# A nanobody against an actinomycete BON domain-containing protein

The binder covers a largely nonpolar surface of its target, a BON domain-containing protein from Actinomycetes, where a helix leads through a loop into a strand. Structures and binding effects alike are computed by a model that scores each design; nothing is measured.

Target sequence: MTATYELRVAGHLDDHWSPLLGGLVLVRHPDGTSTLTGPMPDQARLHGVLAAVRDIGAPLLSLRIVG

Starting nanobody (VHH): QVQLVESGGGLVQAGGTLKLSCAASGSISSLESMAWYRQAPGKQRELVASIARNGGTNYADSVKGRFTISKDNAENTLYLRMNSLKPEDTAVYYCKADEVLDLEFYEYWGQGTQVTVSS

Computed backbone of the complex, before any changes:
Amino acid sequence: MTATYELRVAGHLDDHWSPLLGGLVLVRHPDGTSTLTGPMPDQARLHGVLAAVRDIGAPLLSLRIVG
Amino acid sequence: QVQLVESGGGLVQAGGTLKLSCAASGSISSLESMAWYRQAPGKQRELVASIARNGGTNYADSVKGRFTISKDNAENTLYLRMNSLKPEDTAVYYCKADEVLDLEFYEYWGQGTQVTVSS
């Protein structure tokens, strides 16, 4: 079962991060945040995305399942 | 599970400096991020500054260059050093912490501390 996740981070991420983040849809918002949205087929994939966000150093502001 | 208590607010003259503290009830080294938000009367709560687990920071444009967010993992405390304060910085300042535990996201808020900048 695949759930779709939305991660919100502080700051605007540029496009070169997209391959590292598994091709999630990146949206930059006027309030200075960015969202990364996409399906995670399993928890191992979600852990990998979280690790990549941590390596970027962008503060994670929210994580939710969208549906 | 994480309790946050802000302190260090008060009345300060424009151009002045103030340092806010946010003491956490437990270790902050594993939290995904911590942040300062503020809310002025009649306005929505806004992000002021945030710091990621690995130390990366982000600032609102209105405070960039004047405010510095930092944390001390040994003291389990988040800080906001505010320089060159303006009357527009008058607000209640809130500490926020974000935790990922078992792939669930949790957010925790303090009660807030008042900062008043007089002209």

Numbering is sequential along each chain, not by an antibody scheme. At the start, binder S33, S50 and A52 surround target P59, while binder S33 and K96 hydrogen-bond to the backbone of target L60 and L61, respectively. Binder E32 forms a salt bridge with target R54. In CDR3, L103 rests on the target helix and F105 lies along target L60 to L63. Each trial mutates the current lead, the best design so far.

## CDR3 and the target helix

Trial 1, D102G in CDR3, is inferior to the starting design by the score. The aspartate has no stable target contact, and the glycine variant cannot be placed with confidence. Glycine may loosen the loop, but the contacts offer no explanation.

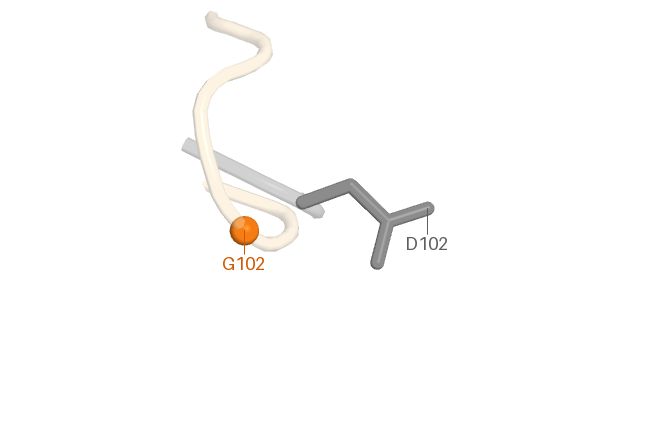
D102G is overlaid on the earlier pose, with the old side chain gray, the new residue orange, and no target residue (blue in close-ups) near enough to draw. Here and below, any dashes link polar atoms that lie close in one sampled model; a bond that most other predictions lack is treated as absent in the text.

Trial 2 combines R53W and N54M in CDR2 with L103T, and is expected to give a weaker binder. It removes a positive charge near target R54, but also the asparagine that hydrogen-bonds to that residue's backbone and the leucine covering target Q43, L46 and H47. Small, polar threonine may suit that patch poorly, although three changes and an uncertain pose leave the cause open.

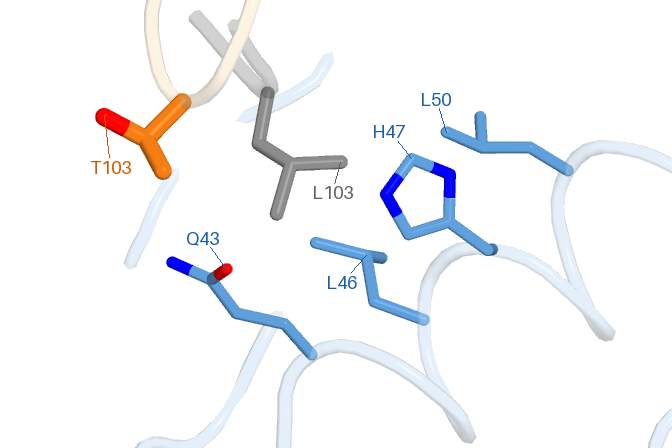
L103T is superimposed on the earlier pose beside target Q43, L46, H47 and L50.

## The target loop and its flanks

Trial 3 makes S33V in CDR1 with A52L and T57I in CDR2, and the score rates it inferior. Binder S33 and A52 both touch target P59, whereas T57 has no lasting contact. No reliable pose emerges. Larger side chains may crowd the proline, and valine lacks the hydroxyl that serine can offer the backbone of target L60.

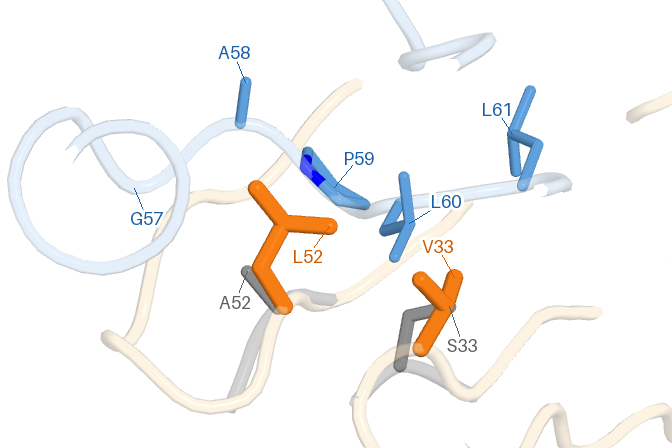
S33V and A52L are laid over the earlier pose, with target G57 through L61.

In trial 4, the CDR3 mutations D98T, D102G and L103T yield an expected weaker binder. Binder D98 only grazes target L60 and L61, and D102 has no regular partner, so the main contact at stake is that of L103 with the helix. The variant's placement is uncertain, and the effects cannot be separated.

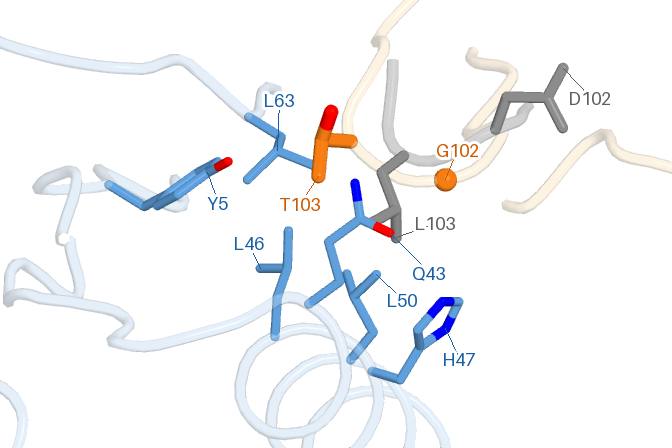
L103T and D102G are overlaid on the earlier pose near target Y5, Q43, L46, H47, L50 and L63.

Trial 5 introduces G56P in CDR2 and is inferior by the score, leaving the starting design as the current lead. The glycine brushes target G57 and P59, while the proline variant has no dependable pose. Proline restricts backbone angles and may not fit the turn that CDR2 makes here.

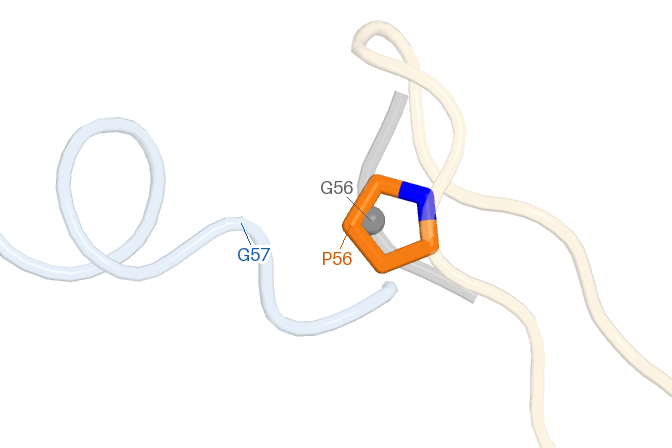
G56P is shown beside target G57.

Trial 6 brings together G56R, D98V and D102G, and is expected to be a stronger binder. Where glycine hardly reached the target, R56 hydrogen-bonds to the backbone of target I56 and rests against G57. V98 turns a glancing contact into packing on target L61, plausibly a better neighbor for valine than for a carboxylate. G102 just reaches target H47 and L50.

Elsewhere, binder R53 gains packing against target R54, while binder N54 loses its backbone hydrogen bond. Since D102G alone is unfavorable, the gain probably involves one or both of its companions. All three mutations pass into the current lead.

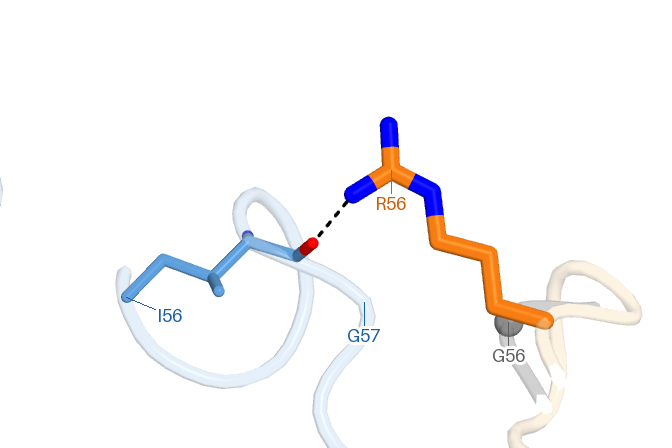
G56R is shown with target I56 and G57.

## Around target P59 and A10

Trial 7, S33G, is far inferior by the score. The serine both touches target P59 and hydrogen-bonds to the backbone of L60, and without it the model finds no convincing placement. This single mutation suggests that the small polar side chain helps position the binder.

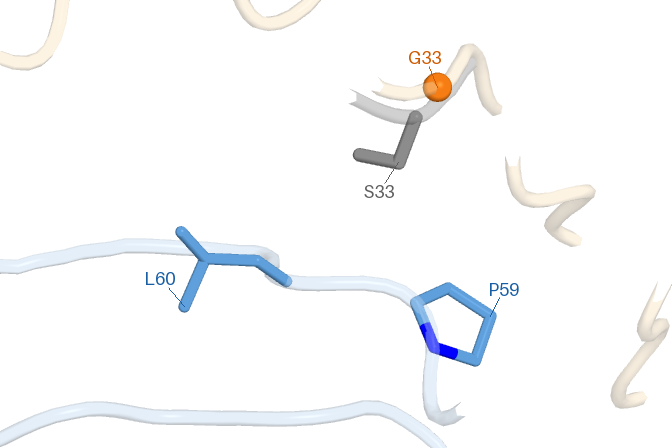
S33G is superimposed on the earlier pose next to target P59 and L60.

Trial 8 makes N58T in CDR2 and scores about level with the current lead, so it is not kept. Threonine sits against target A10 just as asparagine does, suggesting that this contact does not need the amide.

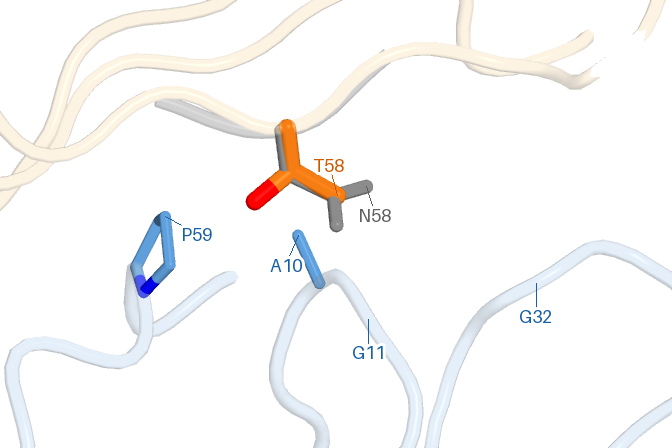
N58T appears among target A10, G11, G32 and P59.

With N54H, G102I and E107M, trial 9 is expected to be a much weaker binder. All three original residues make only light contact: binder N54 with target R54 and G57, G102 with target H47 and L50, and CDR3's E107 with target L61. The variant has no trustworthy pose. Added bulk could be responsible, but such faint contacts do not explain so large a drop.

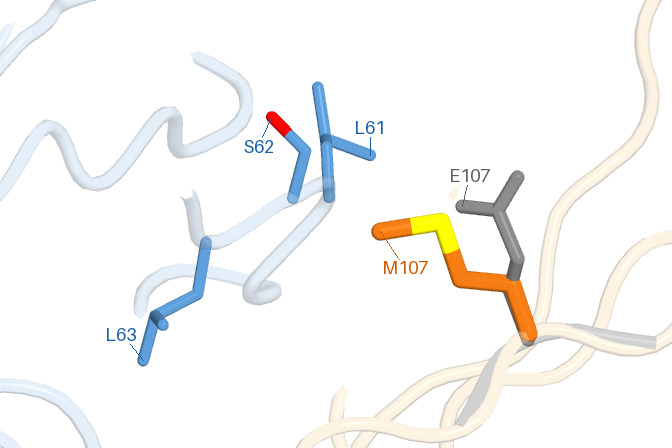
E107M is laid over the earlier pose beside target L61, S62 and L63.

Trial 10 applies A52W, R56I and N58I, and the score finds it far inferior. These replace the binder's contacts with target P59, with I56 and G57, and with A10, respectively, and the new arrangement is unresolved. Tryptophan may be too large for alanine's space, and an isoleucine side chain cannot hydrogen-bond as arginine does, but neither effect is isolated.

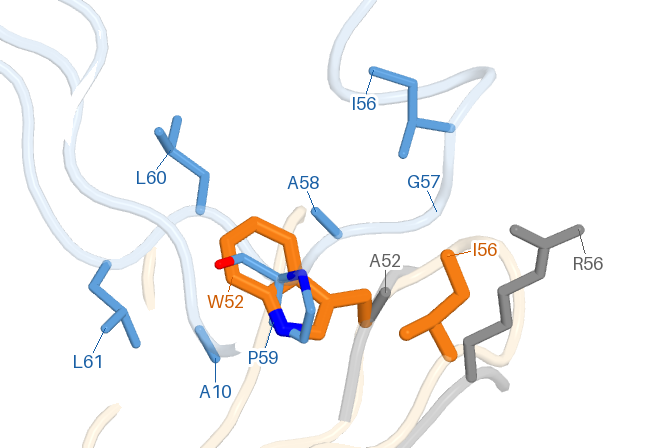
A52W and R56I are overlaid on the earlier pose with target A10 and I56 through L61.

Trial 11, N58V, is superior by the score and becomes the current lead. Valine keeps asparagine's contact with target A10 and adds one with P59. Threonine has nearly the same shape yet brings no gain, which suggests that a fully nonpolar side chain better suits the space between these two nonpolar residues.

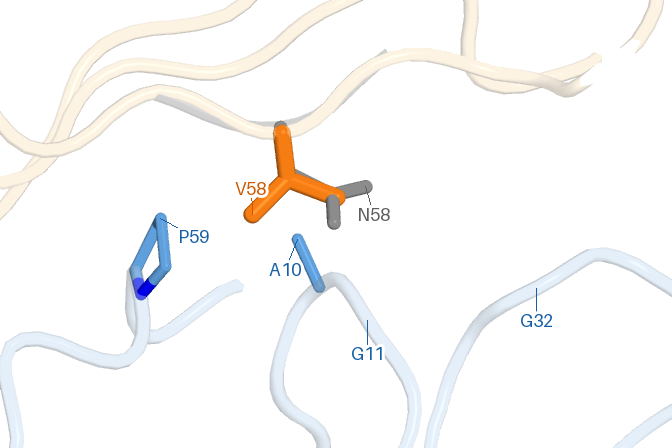
N58V appears among target A10, G11, G32 and P59.

## The target segment from I56 to L61

Trial 12 makes V98I in CDR3, and a weaker binder is expected. Valine contacts target L61, whereas isoleucine reaches both L60 and L61, and binder E32 gains packing on target R54. The added contacts do not account for the decline; perhaps the longer side chain fits less comfortably.

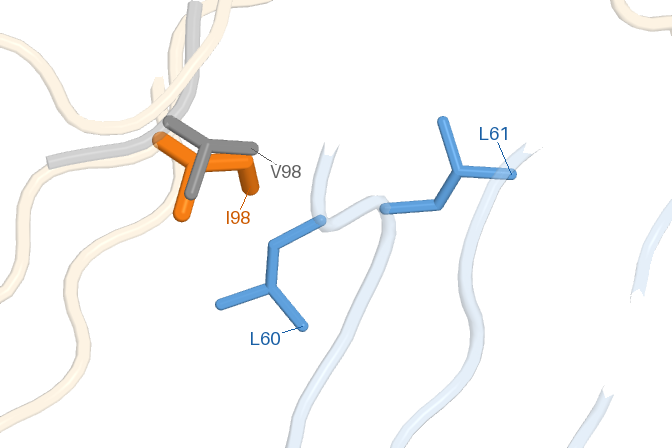
V98I is shown against target L60 and L61.

In trial 13, S33W is far inferior by the score. A bulky indole replaces the serine that engages target P59 and the L60 backbone, and no clear pose results. Glycine also fares badly, as does the combination containing valine, so the position probably needs both serine's modest size and its hydroxyl.

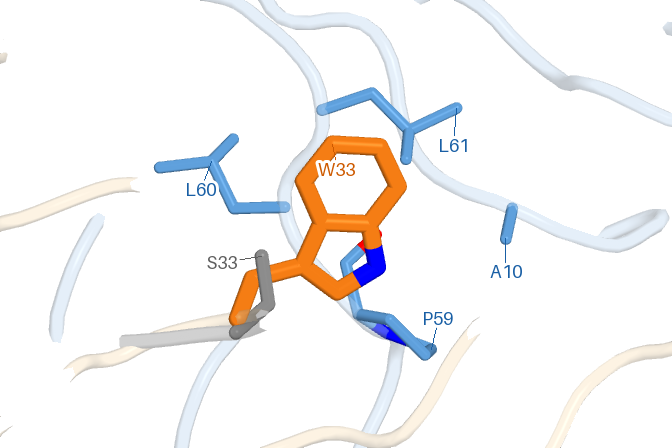
S33W is superimposed on the earlier pose with target A10, P59, L60 and L61.

Trial 14, the reversion R56G, is expected to be a weaker binder. In the current lead, arginine lies against target G57, although its hydrogen bond to target I56 is not evident in that model. Glycine only skims target G57 and P59. Binder N54 regains its bond to the target R54 backbone and V58 reaches target G11, but these do not compensate. This isolates a predicted benefit from arginine, plausibly through its reach to the loop.

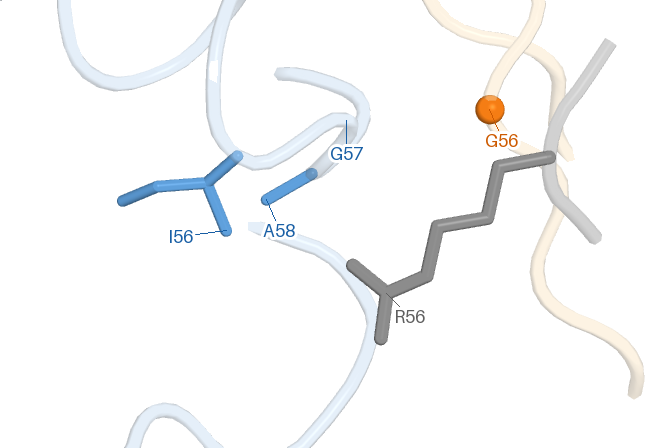
R56G is shown near target I56, G57 and A58.

Trial 15 places S50W in CDR2, with a far inferior score. The serine lies directly against target P59, and the tryptophan variant cannot be positioned reliably. The likely reason is a lack of room for a large ring where the binder approaches the proline so closely.

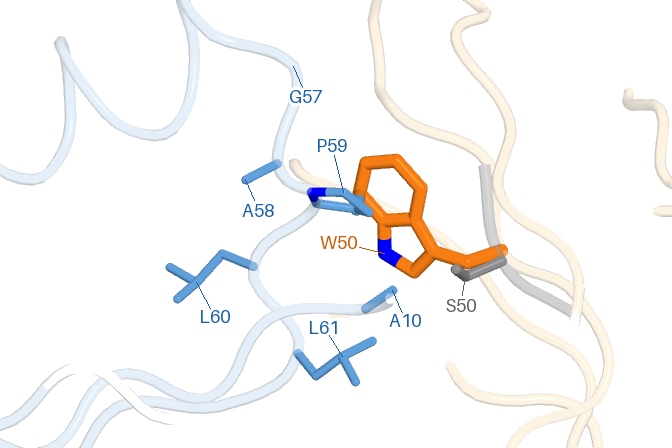
S50W is shown with target A10 and G57 through L61.

## The helix face and neighboring contacts

Trial 16, L103I, is expected to be a stronger binder and becomes the current lead. Isoleucine retains leucine's contacts with target Q43, L46 and H47 and adds L50. The two side chains are equal in size, so branching closer to the backbone appears to fit this part of the helix better.

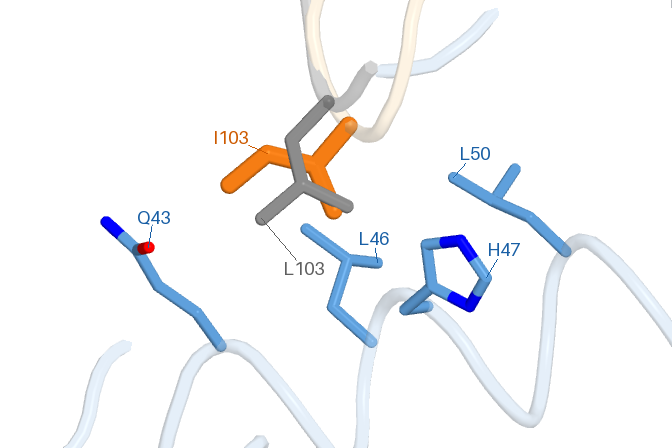
L103I faces target Q43, L46, H47 and L50.

Trial 17 introduces A52I and is far inferior by the score. Alanine touches target P59, while isoleucine touches both G57 and P59, so lost contact is not the explanation. Crowding of the target loop is a reasonable inference, consistent with the poor results of combinations that put leucine or tryptophan here.

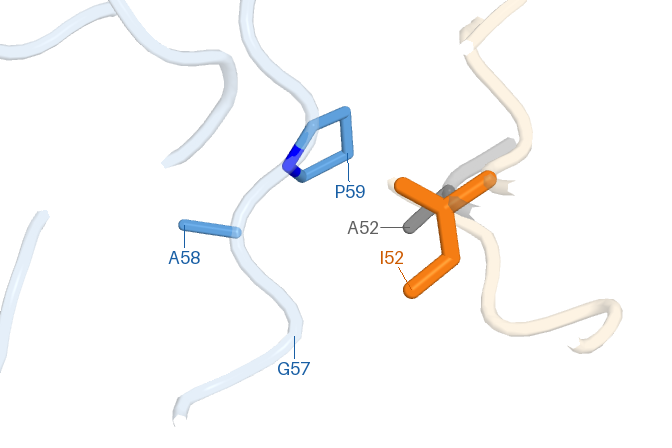
A52I is shown beside target G57, A58 and P59.

Trial 18 combines S50G, R56Q and F105D, and is expected to give a much weaker binder. It removes the serine at target P59, the arginine that here engages target G57 and the I56 backbone, and the aromatic ring spanning target L60 to L63. The resulting pose is uncertain. Placing charged aspartate among leucines is probably costly, though its share of the loss is unknown.

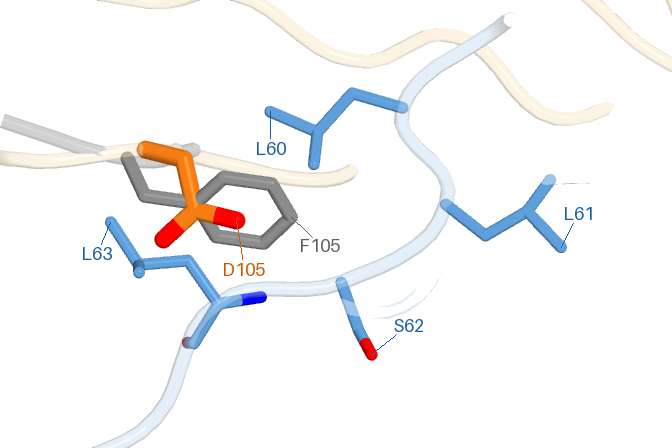
F105D is laid over the earlier pose along target L60, L61, S62 and L63.

Trial 19, I103V, is comparable by the score, and the current lead keeps isoleucine. Valine likewise contacts target Q43, L46, H47 and L50. Both residues are nonpolar and branch at the beta carbon, which seems to matter more than isoleucine's extra carbon.

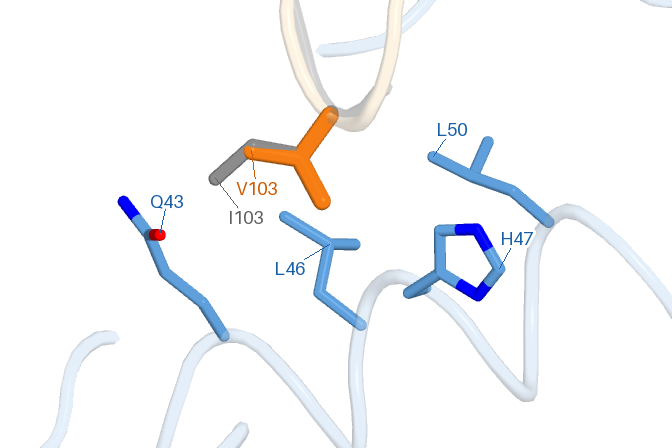
I103V faces target Q43, L46, H47 and L50.

## The interface as a whole

The best design overall comes from trial 16 and carries G56R, N58V, D98V, D102G and L103I. It is far superior to the start by the score, and its predicted interface is moderately confident.

Final sequence: QVQLVESGGGLVQAGGTLKLSCAASGSISSLESMAWYRQAPGKQRELVASIARNGRTVYADSVKGRFTISKDNAENTLYLRMNSLKPEDTAVYYCKAVEVLGIEFYEYWGQGTQVTVSS

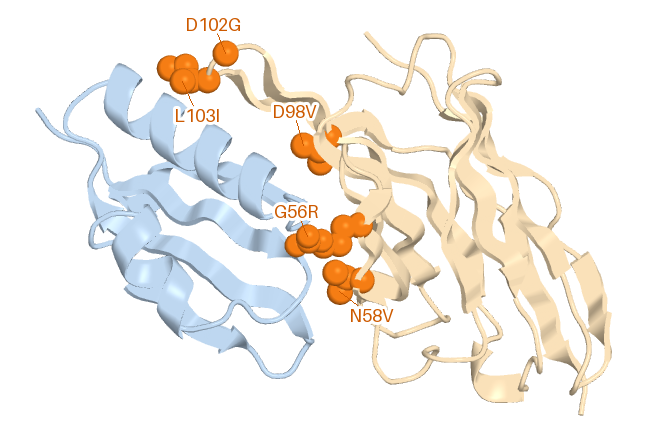
The final complex shows the target in pale blue and the binder in pale orange, with side chains that differ from the start as orange spheres.

Around target P59, the predictions favor small binder residues: serine at 33 and 50, and alanine at 52. Beside them, they favor arginine at 56 to reach the loop backbone and valine at 58 to bridge target A10 and P59. In CDR3, they prefer valine to isoleucine at 98, against target L61, and isoleucine or valine at 103, against the helix.

The modelled interface also rests on binder F105 along the strand, framework L47 against target L61, the E32 salt bridge and the K96 hydrogen bond to the target backbone, although none is tested alone. The predictions argue against bulk at binder positions 33, 50 and 52, glycine at 33, and proline or glycine at 56. Less directly, they discourage polar or charged replacements at 103 and 105.